# Designing a minibinder for Brachyspira O-linked GlcNAc transferase

The target is O-linked GlcNAc transferase from Brachyspira, possibly just one domain of it: MISEENKYFYSALSNIQNKKYDEAIGDLLKVIEIDNDNLDAYHNLARVYYEIKDYDKAIETYNKSIEIYPHDSDTYYYRAEVYMAKKDYDKAIEDLEKAIVKNKAYSDAYYLMSVAYRKKRNIKKLLNI

The starting minibinder: MSELEELQRTFIRIARDRIKELREIVDDFERKVERQGEVSASEFEDFMDEVDDAVSGMNHFIRTFRRHLERLLEKEQ

A model of the two together, with the target as the first chain:
């Protein structure tokens, strides 16, 4: 028997994959209503906001996740990805450093930080017209 | 259907779709190179960034399923 919470969660993942983002948001809000500490629901909700390019809402959703789980290294990594998309490489690096403090073996965070530094360098090159 | 079986079936379905999407990204770039011979360094960097974004999405998807599996196993305590 699939719980009601998990029925909405699986529906959300399917809707995300099919790019039915309004439906996915509705599903994830239902998951949060049932279990307001479900970290996966916050992460996926923020990911949907990222996919539709509502970066402010993505950040707000990750901020709420951090209020609940301040030591989860993945949340800082995911918020850094949003800052990368906003081209705010300084804030991305700050969050990646926090992710690394929480998980010294977070290889993806080290890699993304190197990308952030490269992007900063490339922006300087493009502006030197 | 059990919770675990639903998780497994959902994972497989989404994984297949993500692999298809990544293939399409690579195929589209291949066609561009075939038409133009050579693309700019900037266009090539944009393609690699698109691949990086797709890989990041796959990692996000896998981490979601790992956490969900952990939650299912905790409930069976």
């Amino acid at each position: 028997m699939i719980s009601e919470e998990n029925k909405y969660f699986y529906s959300a993942l399917s809707n995300i994959q099919n790019k039915k983002y309004d439906e996915a948001i509705g599903d994830l809000l239902k998951v949060i209503e049932i279990d307001n500490d479900n970290l996966d629901a916050y992460h996926n909700l923020a990911r949907v906001y990222y996919e539709i390019k509502d970066y402010d809402k993505a950040i707000e959703t990750y901020n709420k996740s951090i209020e609940i789980y301040p030591h989860d290294s993945d949340t800082y990594y995911y918020r850094a990805e949003v800052y990368m998309a906003k081209k705010d490489y300084d804030k991305a690096i700050e969050d990646l450093e926090k992710a690394i403090v929480k998980n010294k073996a977070y290889s993806d965070a080290y890699y993304l930080m190197s990308v952030a530094y490269r992007k900063k360098r490339n922006i300087k090159k493009l502006l030197n017209i | 259907m059990s919770e675990l079986e639903e998780l497994q079936r959902t994972f497989i379905r989404i994984a297949r779709d993500r692999i298809k999407e990544l293939r399409e990204i690579v195929d589209d770039f291949e066609r561009k190179v075939e038409r133009q011979g050579e693309v700019s360094a900037s266009e090539f960097e944009d393609f690699m960034d698109e691949v990086d974004d797709a890989v990041s999405g796959m990692n996000h998807f896998i981490r979601t399923f790992r956490r969900h599996l952990e939650r299912l196993l905790e409930k069976e305590q």

Nothing here is measured in a lab: all structures and effects on binding are computed predictions.

Trial 1. The binder's second helix takes glycine in place of Asn59, valine in place of Thr64 and arginine in place of His68. Asn59 only grazes the target, but Thr64 packs against the target's Phe9 and Leu13 and hydrogen-bonds to Asn44, while His68 sits against its Phe9 and Tyr10. The variant scores below the starting design and is dropped. It has no reliable pose, though valine's lack of a hydroxyl may matter.

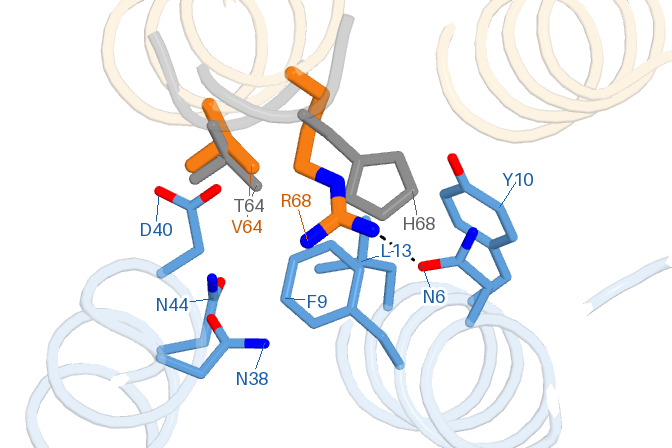
Arginine in place of His68 and valine in place of Thr64 near the target's Phe9, Tyr10 and Asn44, with old side chains gray, new ones orange and target residues blue. Each close-up shows one of several predicted models, with close polar atoms joined by dashes; some don't hold up in repeat predictions, and the text doesn't count them.

Trial 2. Next come leucine in place of Asn59, which brushes the target's Asp108, and histidine in place of the closely packed Thr64. The pair is expected to reduce affinity. Again the pose is uncertain; both trials would fit a need for something small and polar at position 64.

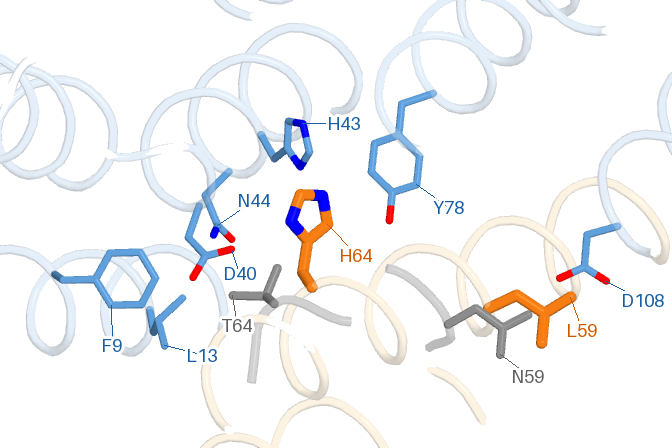
Histidine in place of Thr64 and leucine in place of Asn59, near the target's Phe9, Asn44 and Asp108.

Trial 3. The first helix gets aspartate in place of Glu3, which contacts the target's Ile2, Ser3 and Asn6, and methionine in place of Glu6, which lies against its Ile2 and Tyr10. This scores above the starting design and becomes the parent, the design that further mutations build on. Asp3 hydrogen-bonds to the target's Asn6 and now Tyr10. Met6 keeps the old partners, probably suiting their greasy surfaces better than a charge does.

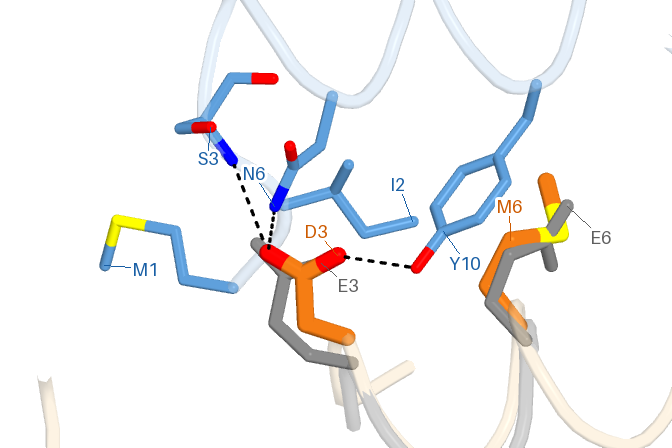
Aspartate in place of Glu3 and methionine in place of Glu6, beside the target's Ile2, Asn6 and Tyr10.

Trial 4. This trial puts phenylalanine in place of Arg13, alanine in place of Ile14 and glutamine in place of Arg71. On the target, Arg13 hydrogen-bonds to Ser14, Ile14 rests on Leu13 and Gln17, and Arg71 forms salt bridges with Glu5 and Asp35. The result scores far below the parent. No dependable pose emerges, perhaps because three interactions are disturbed at once.

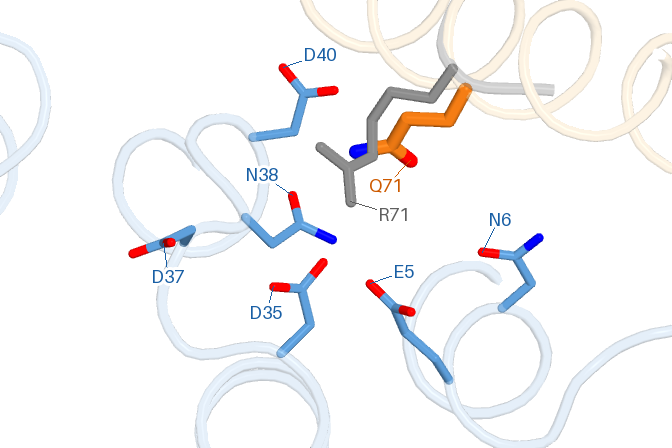
Glutamine in place of Arg71, overlaid on the parent's pose near the target's Glu5 and Asp35.

Trial 5. The mutations are leucine in place of Thr10, which hardly reaches the target's Tyr10, and aspartate in place of Glu21, which hydrogen-bonds to its Gln17. Together they are expected to enhance affinity, and both are kept. Leu10 packs against the target's Tyr10 and Leu13. That hydrophobic contact plausibly outweighs the lost Gln17 bond and Leu7's lost packing on the target's Tyr10.

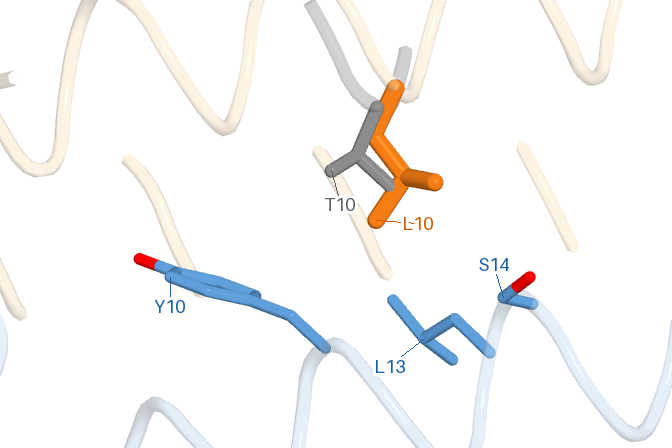
Leucine in place of Thr10, with the target's Tyr10, Leu13 and Ser14.

Trial 6. The second helix receives proline in place of Gly57, which skims the target's Arg47, and phenylalanine in place of Arg63, which engages its Tyr106 and Asp108. The variant scores below the parent. Phe63 makes only glancing contacts and cannot form a salt bridge, and proline may distort the helix.

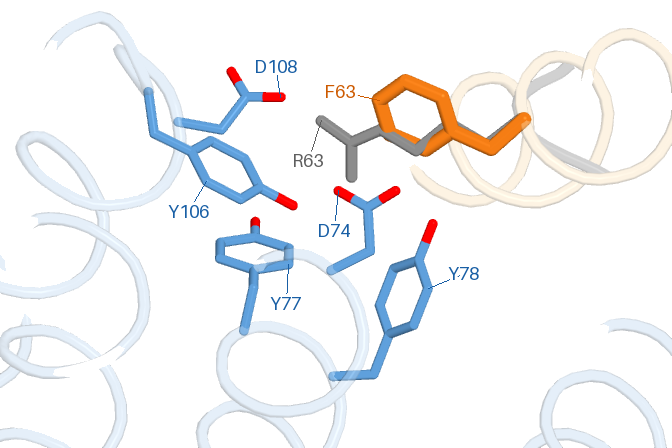
Phenylalanine in place of Arg63, near the target's Asp74, Tyr106 and Asp108.

Trial 7. Here we have tryptophan in place of Leu10 and proline in place of Phe65, both of which pack against the target's Leu13. A large reduction in affinity is expected. Without a trustworthy pose, crowding by tryptophan and a proline-induced kink are only guesses.

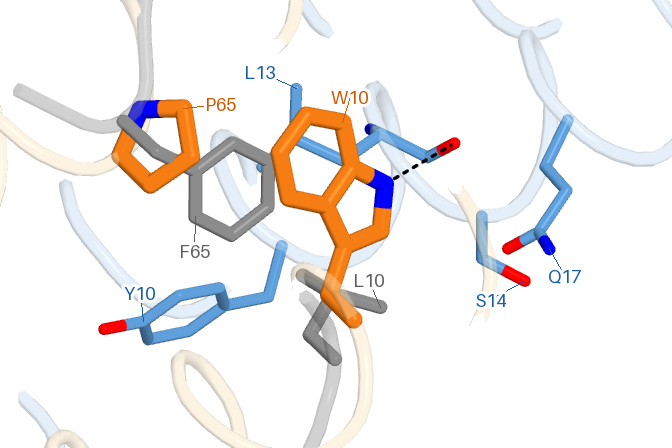
Tryptophan in place of Leu10 and proline in place of Phe65, near the target's Tyr10 and Leu13.

Trial 8. The binder takes histidine in place of Asp53, asparagine in place of Gly57 and lysine in place of Arg63. Asp53 hydrogen-bonds to the target's Tyr50 but lies near its like-charged Glu51; Gly57 contributes little, and Arg63 pairs with the target's Asp108. Scoring above the parent, this set is carried forward. His53 packs on the target's Tyr50 and hydrogen-bonds to Glu51, Asn57 bonds to its Arg47 and Glu51, and Lys63 pairs with its Asp74. Relieved repulsion and added hydrogen bonds probably both help.

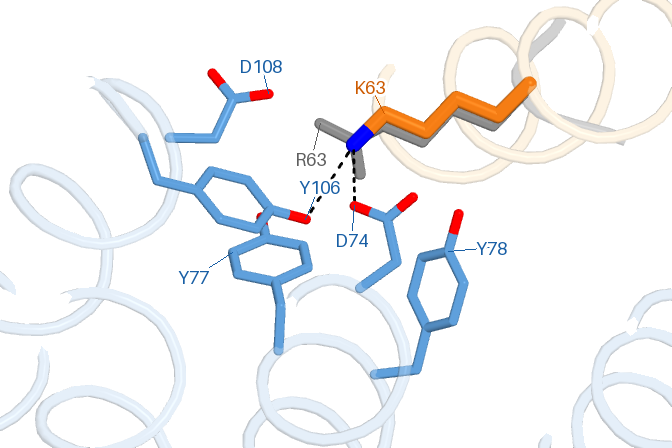
Lysine in place of Arg63, near the target's Asp74, Tyr106 and Asp108.

Trial 9. Now it is tyrosine in place of Leu10, which packs against the target's Tyr10, Leu13 and Ser14, and glutamine in place of Arg71, which in this parent only brushes its Asn38 and Asp40. The variant scores far below the parent. The new tyrosine retains just the target's Tyr10, and the binder's Asp3 loses its hydrogen bonds. As in trial 7, a large ring may fit poorly here, although Arg71 changes too.

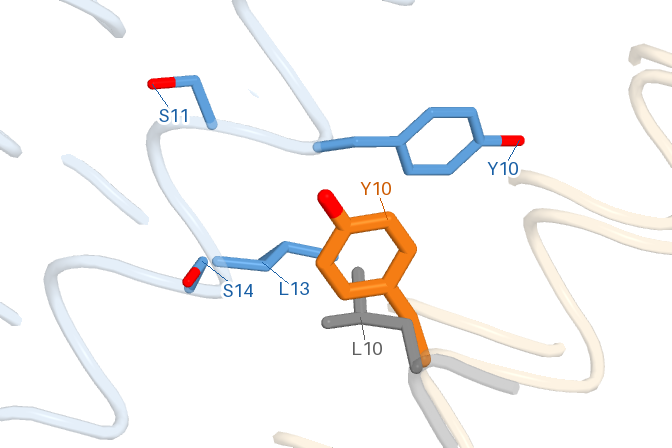
Tyrosine in place of Leu10, facing the target's Tyr10, Leu13 and Ser14.

Trial 10. Two binder residues touching the target's Gln17 change, with glycine in place of Asp17 and histidine in place of Arg18. The mutations are expected to enhance affinity and join the parent. Neither new residue makes much contact, but the binder's Asp21 gains a salt bridge with the target's Lys19. The benefit may therefore be indirect.

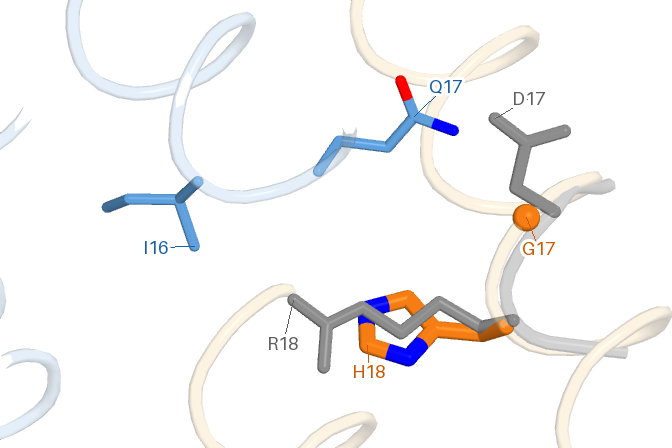
Histidine in place of Arg18 and glycine in place of Asp17, near the target's Ile16 and Gln17.

Trial 11. This trial puts aspartate in place of Glu45 and threonine in place of Phe47, second-helix residues with no lasting target contact. It scores about level with the parent, which stays. Asp45 forms salt bridges with the target's Arg118 and Lys119, but such peripheral pairs may be too exposed to water to add much.

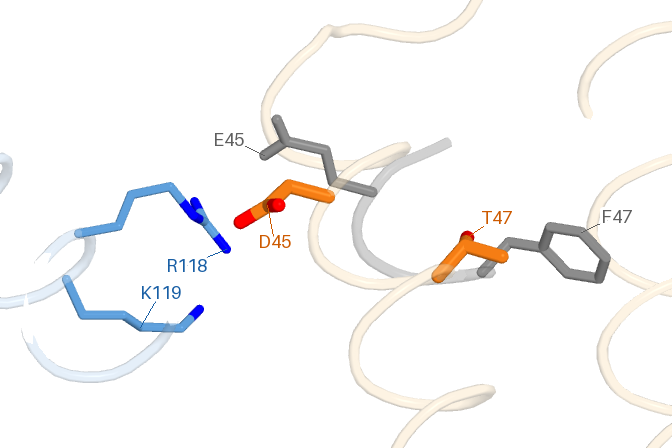
Aspartate in place of Glu45 and threonine in place of Phe47, with the target's Arg118 and Lys119.

Trial 12. The binder gets histidine in place of Arg67, which forms salt bridges with the target's Asp72 and Asp74, and leucine in place of His68, which packs on and hydrogen-bonds to its Tyr10. Affinity is expected to be reduced. His67 reaches only the target's Asp40, and Leu68 keeps the packing without the hydrogen bond. These polar losses, along with Asp3's bonds, are the likely cost.

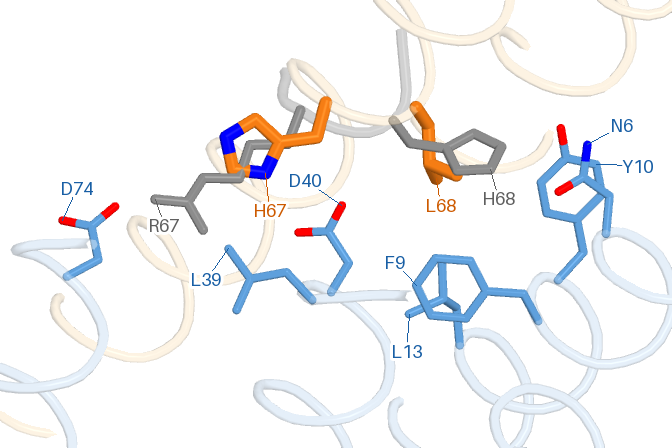
Histidine in place of Arg67 and leucine in place of His68, near the target's Phe9, Tyr10 and Asp40.

Trial 13. Next are threonine in place of Ser56, which hydrogen-bonds to the target's Arg47 and Glu81, and alanine in place of Leu72, which grazes its Asn6 and Tyr10. These score far below the parent. Thr56 makes neither bond, Ala72 is out of contact, and distant Asp3 loses its hydrogen bonds. Threonine's extra methyl may nudge the whole binder, though neither mutation is tested alone.

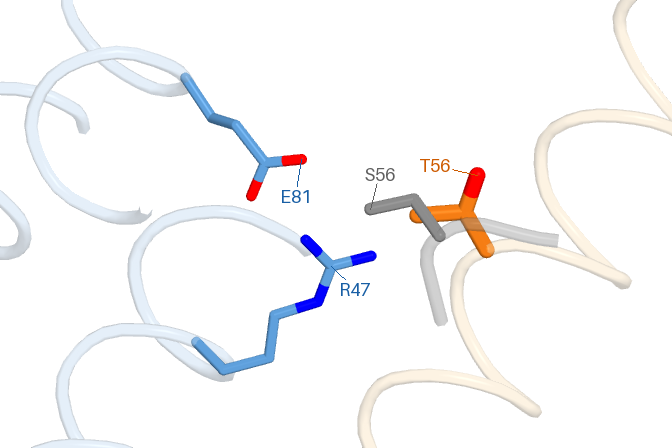
Threonine in place of Ser56, with the target's Arg47 and Glu81.

Trial 14. The mutations are leucine in place of Ile14, asparagine in place of His60 and arginine in place of His68. On the target, Ile14 touches Leu13 and Gln17, His60 nestles among His43, Asn44, Arg47 and Tyr78, and His68 meets Phe9 and Tyr10. The trio is expected to reduce affinity sharply. Leu14 keeps its partners, but Asn60 holds only the target's Tyr78, and Arg68 trades its Tyr10 for Asn6. The histidine rings probably fit these spots better.

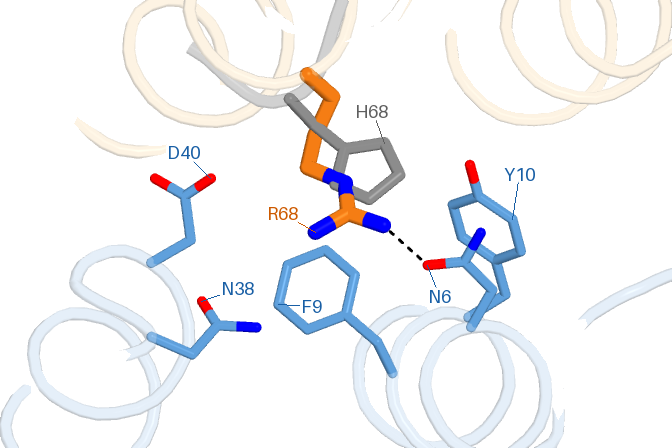
Arginine in place of His68, near the target's Asn6, Phe9 and Tyr10.

Trial 15. The binder takes threonine in place of Ser2, which skims the target's Ile2, and methionine in place of Phe65, which rests on its Leu13. Predicted affinity is essentially unchanged, so the parent stands. Both new residues touch only lightly, suggesting that Phe65's packing adds little.

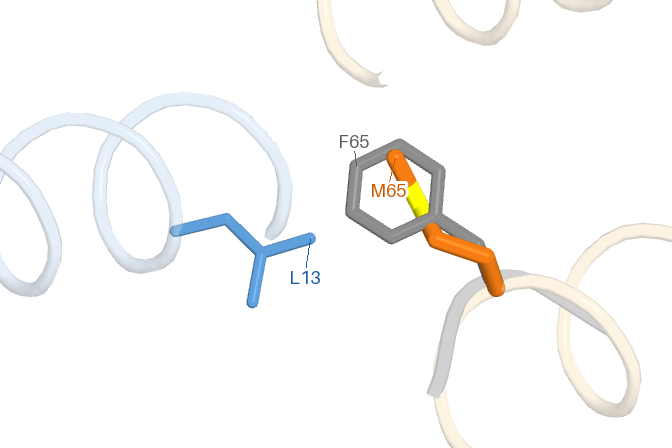
Methionine in place of Phe65, beside the target's Leu13.

Trial 16. This variant has valine in place of Met6, which covers the target's Ile2 and Tyr10, and serine in place of Phe65, a neighbor of its Leu13. It scores on a par with the parent and is not adopted. Val6 keeps both contacts, while Ser65 makes none. Position 65 seems tolerant, so any harm there in trial 7 probably reflects proline's backbone effect.

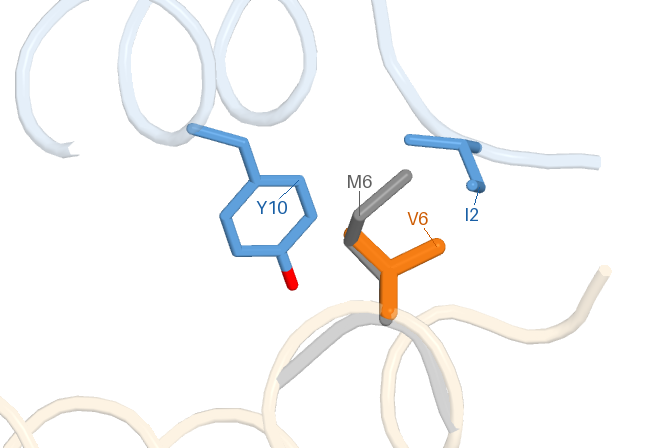
Valine in place of Met6, with the target's Ile2 and Tyr10.

Trial 17. The second helix gets proline in place of Lys63, which engages the target's Asp74 and Tyr106, and lysine in place of Arg71, which here bonds to its Glu5, Asp35 and Asn38. The score falls far below the parent's. All those interactions vanish. Proline probably strains the helix, and lysine, despite its charge, may be unable to span several partners as arginine does.

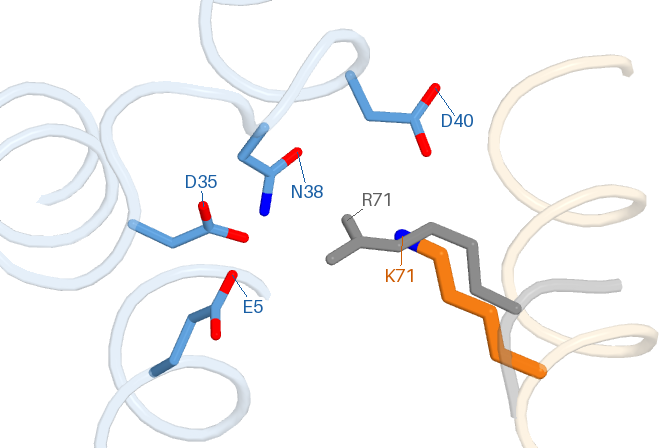
Lysine in place of Arg71, near the target's Glu5, Asp35 and Asn38.

Trial 18. The mutations are methionine in place of Asp21, the partner of the target's Lys19, and arginine in place of His60, which packs against its His43, Asn44, Arg47 and Tyr78. They are expected to reduce affinity greatly. Met21 loses contact, and Arg60 pairs with the target's Glu81 but crowds its like-charged Arg47. The binder's His53 and Ser56 also shed hydrogen bonds, suggesting wider disruption.

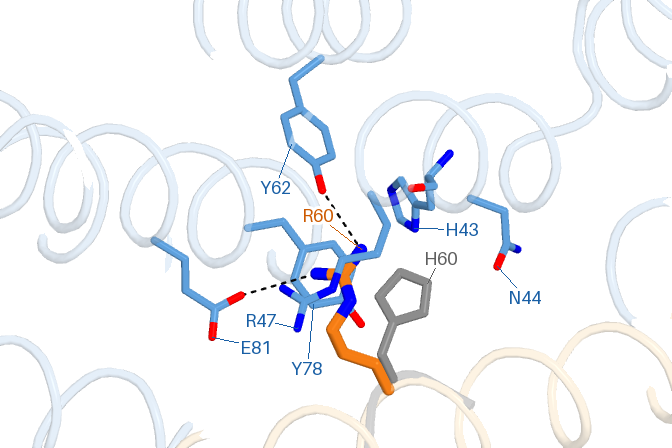
Arginine in place of His60, among the target's His43, Arg47, Tyr78 and Glu81.

The best design comes from trial 10, includes the mutations of trials 3, 5 and 8, and scores far above the start, with a confidently predicted interface: MSDLEMLQRLFIRIARGHIKDLREIVDDFERKVERQGEVSASEFEDFMDEVDHAVSNMNHFIKTFRRHLERLLEKEQ

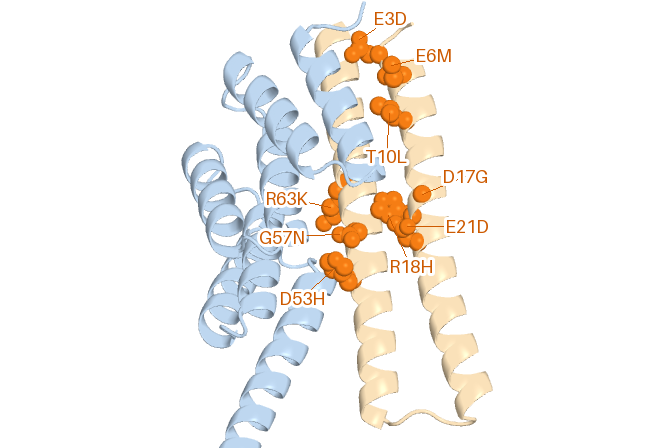
The final complex, target pale blue and binder pale orange, with side chains that differ from the start as orange spheres.

So what does this target want? Because mutations came in groups, single-position preferences remain inferences. On the binder's first helix, the predictions favor moderately sized hydrophobic residues at 6, 10 and 14, covering the target's Ile2, Tyr10 and Leu13. Flanking them, Asp3 bonds to the target's Asn6 and Tyr10, and Asp21 pairs with its Lys19.

On the second helix, they favor the hydrogen-bonding His53, Ser56 and Asn57 opposite the target's Arg47, Glu51 and Glu81, and a snug run of His60, Thr64 and His68. Positive charges belong at Lys63 and Arg67, facing the target's Asp74 and neighbors, and at Arg71, facing its Glu5 and Asp35. Binder position 65 appears forgiving.

The predictions argue against prolines within the helix, large rings at 10, an acid beside the target's Glu51 and an extra positive charge beside its Arg47. Even conservative swaps at Ser56 or Arg71 deserve caution.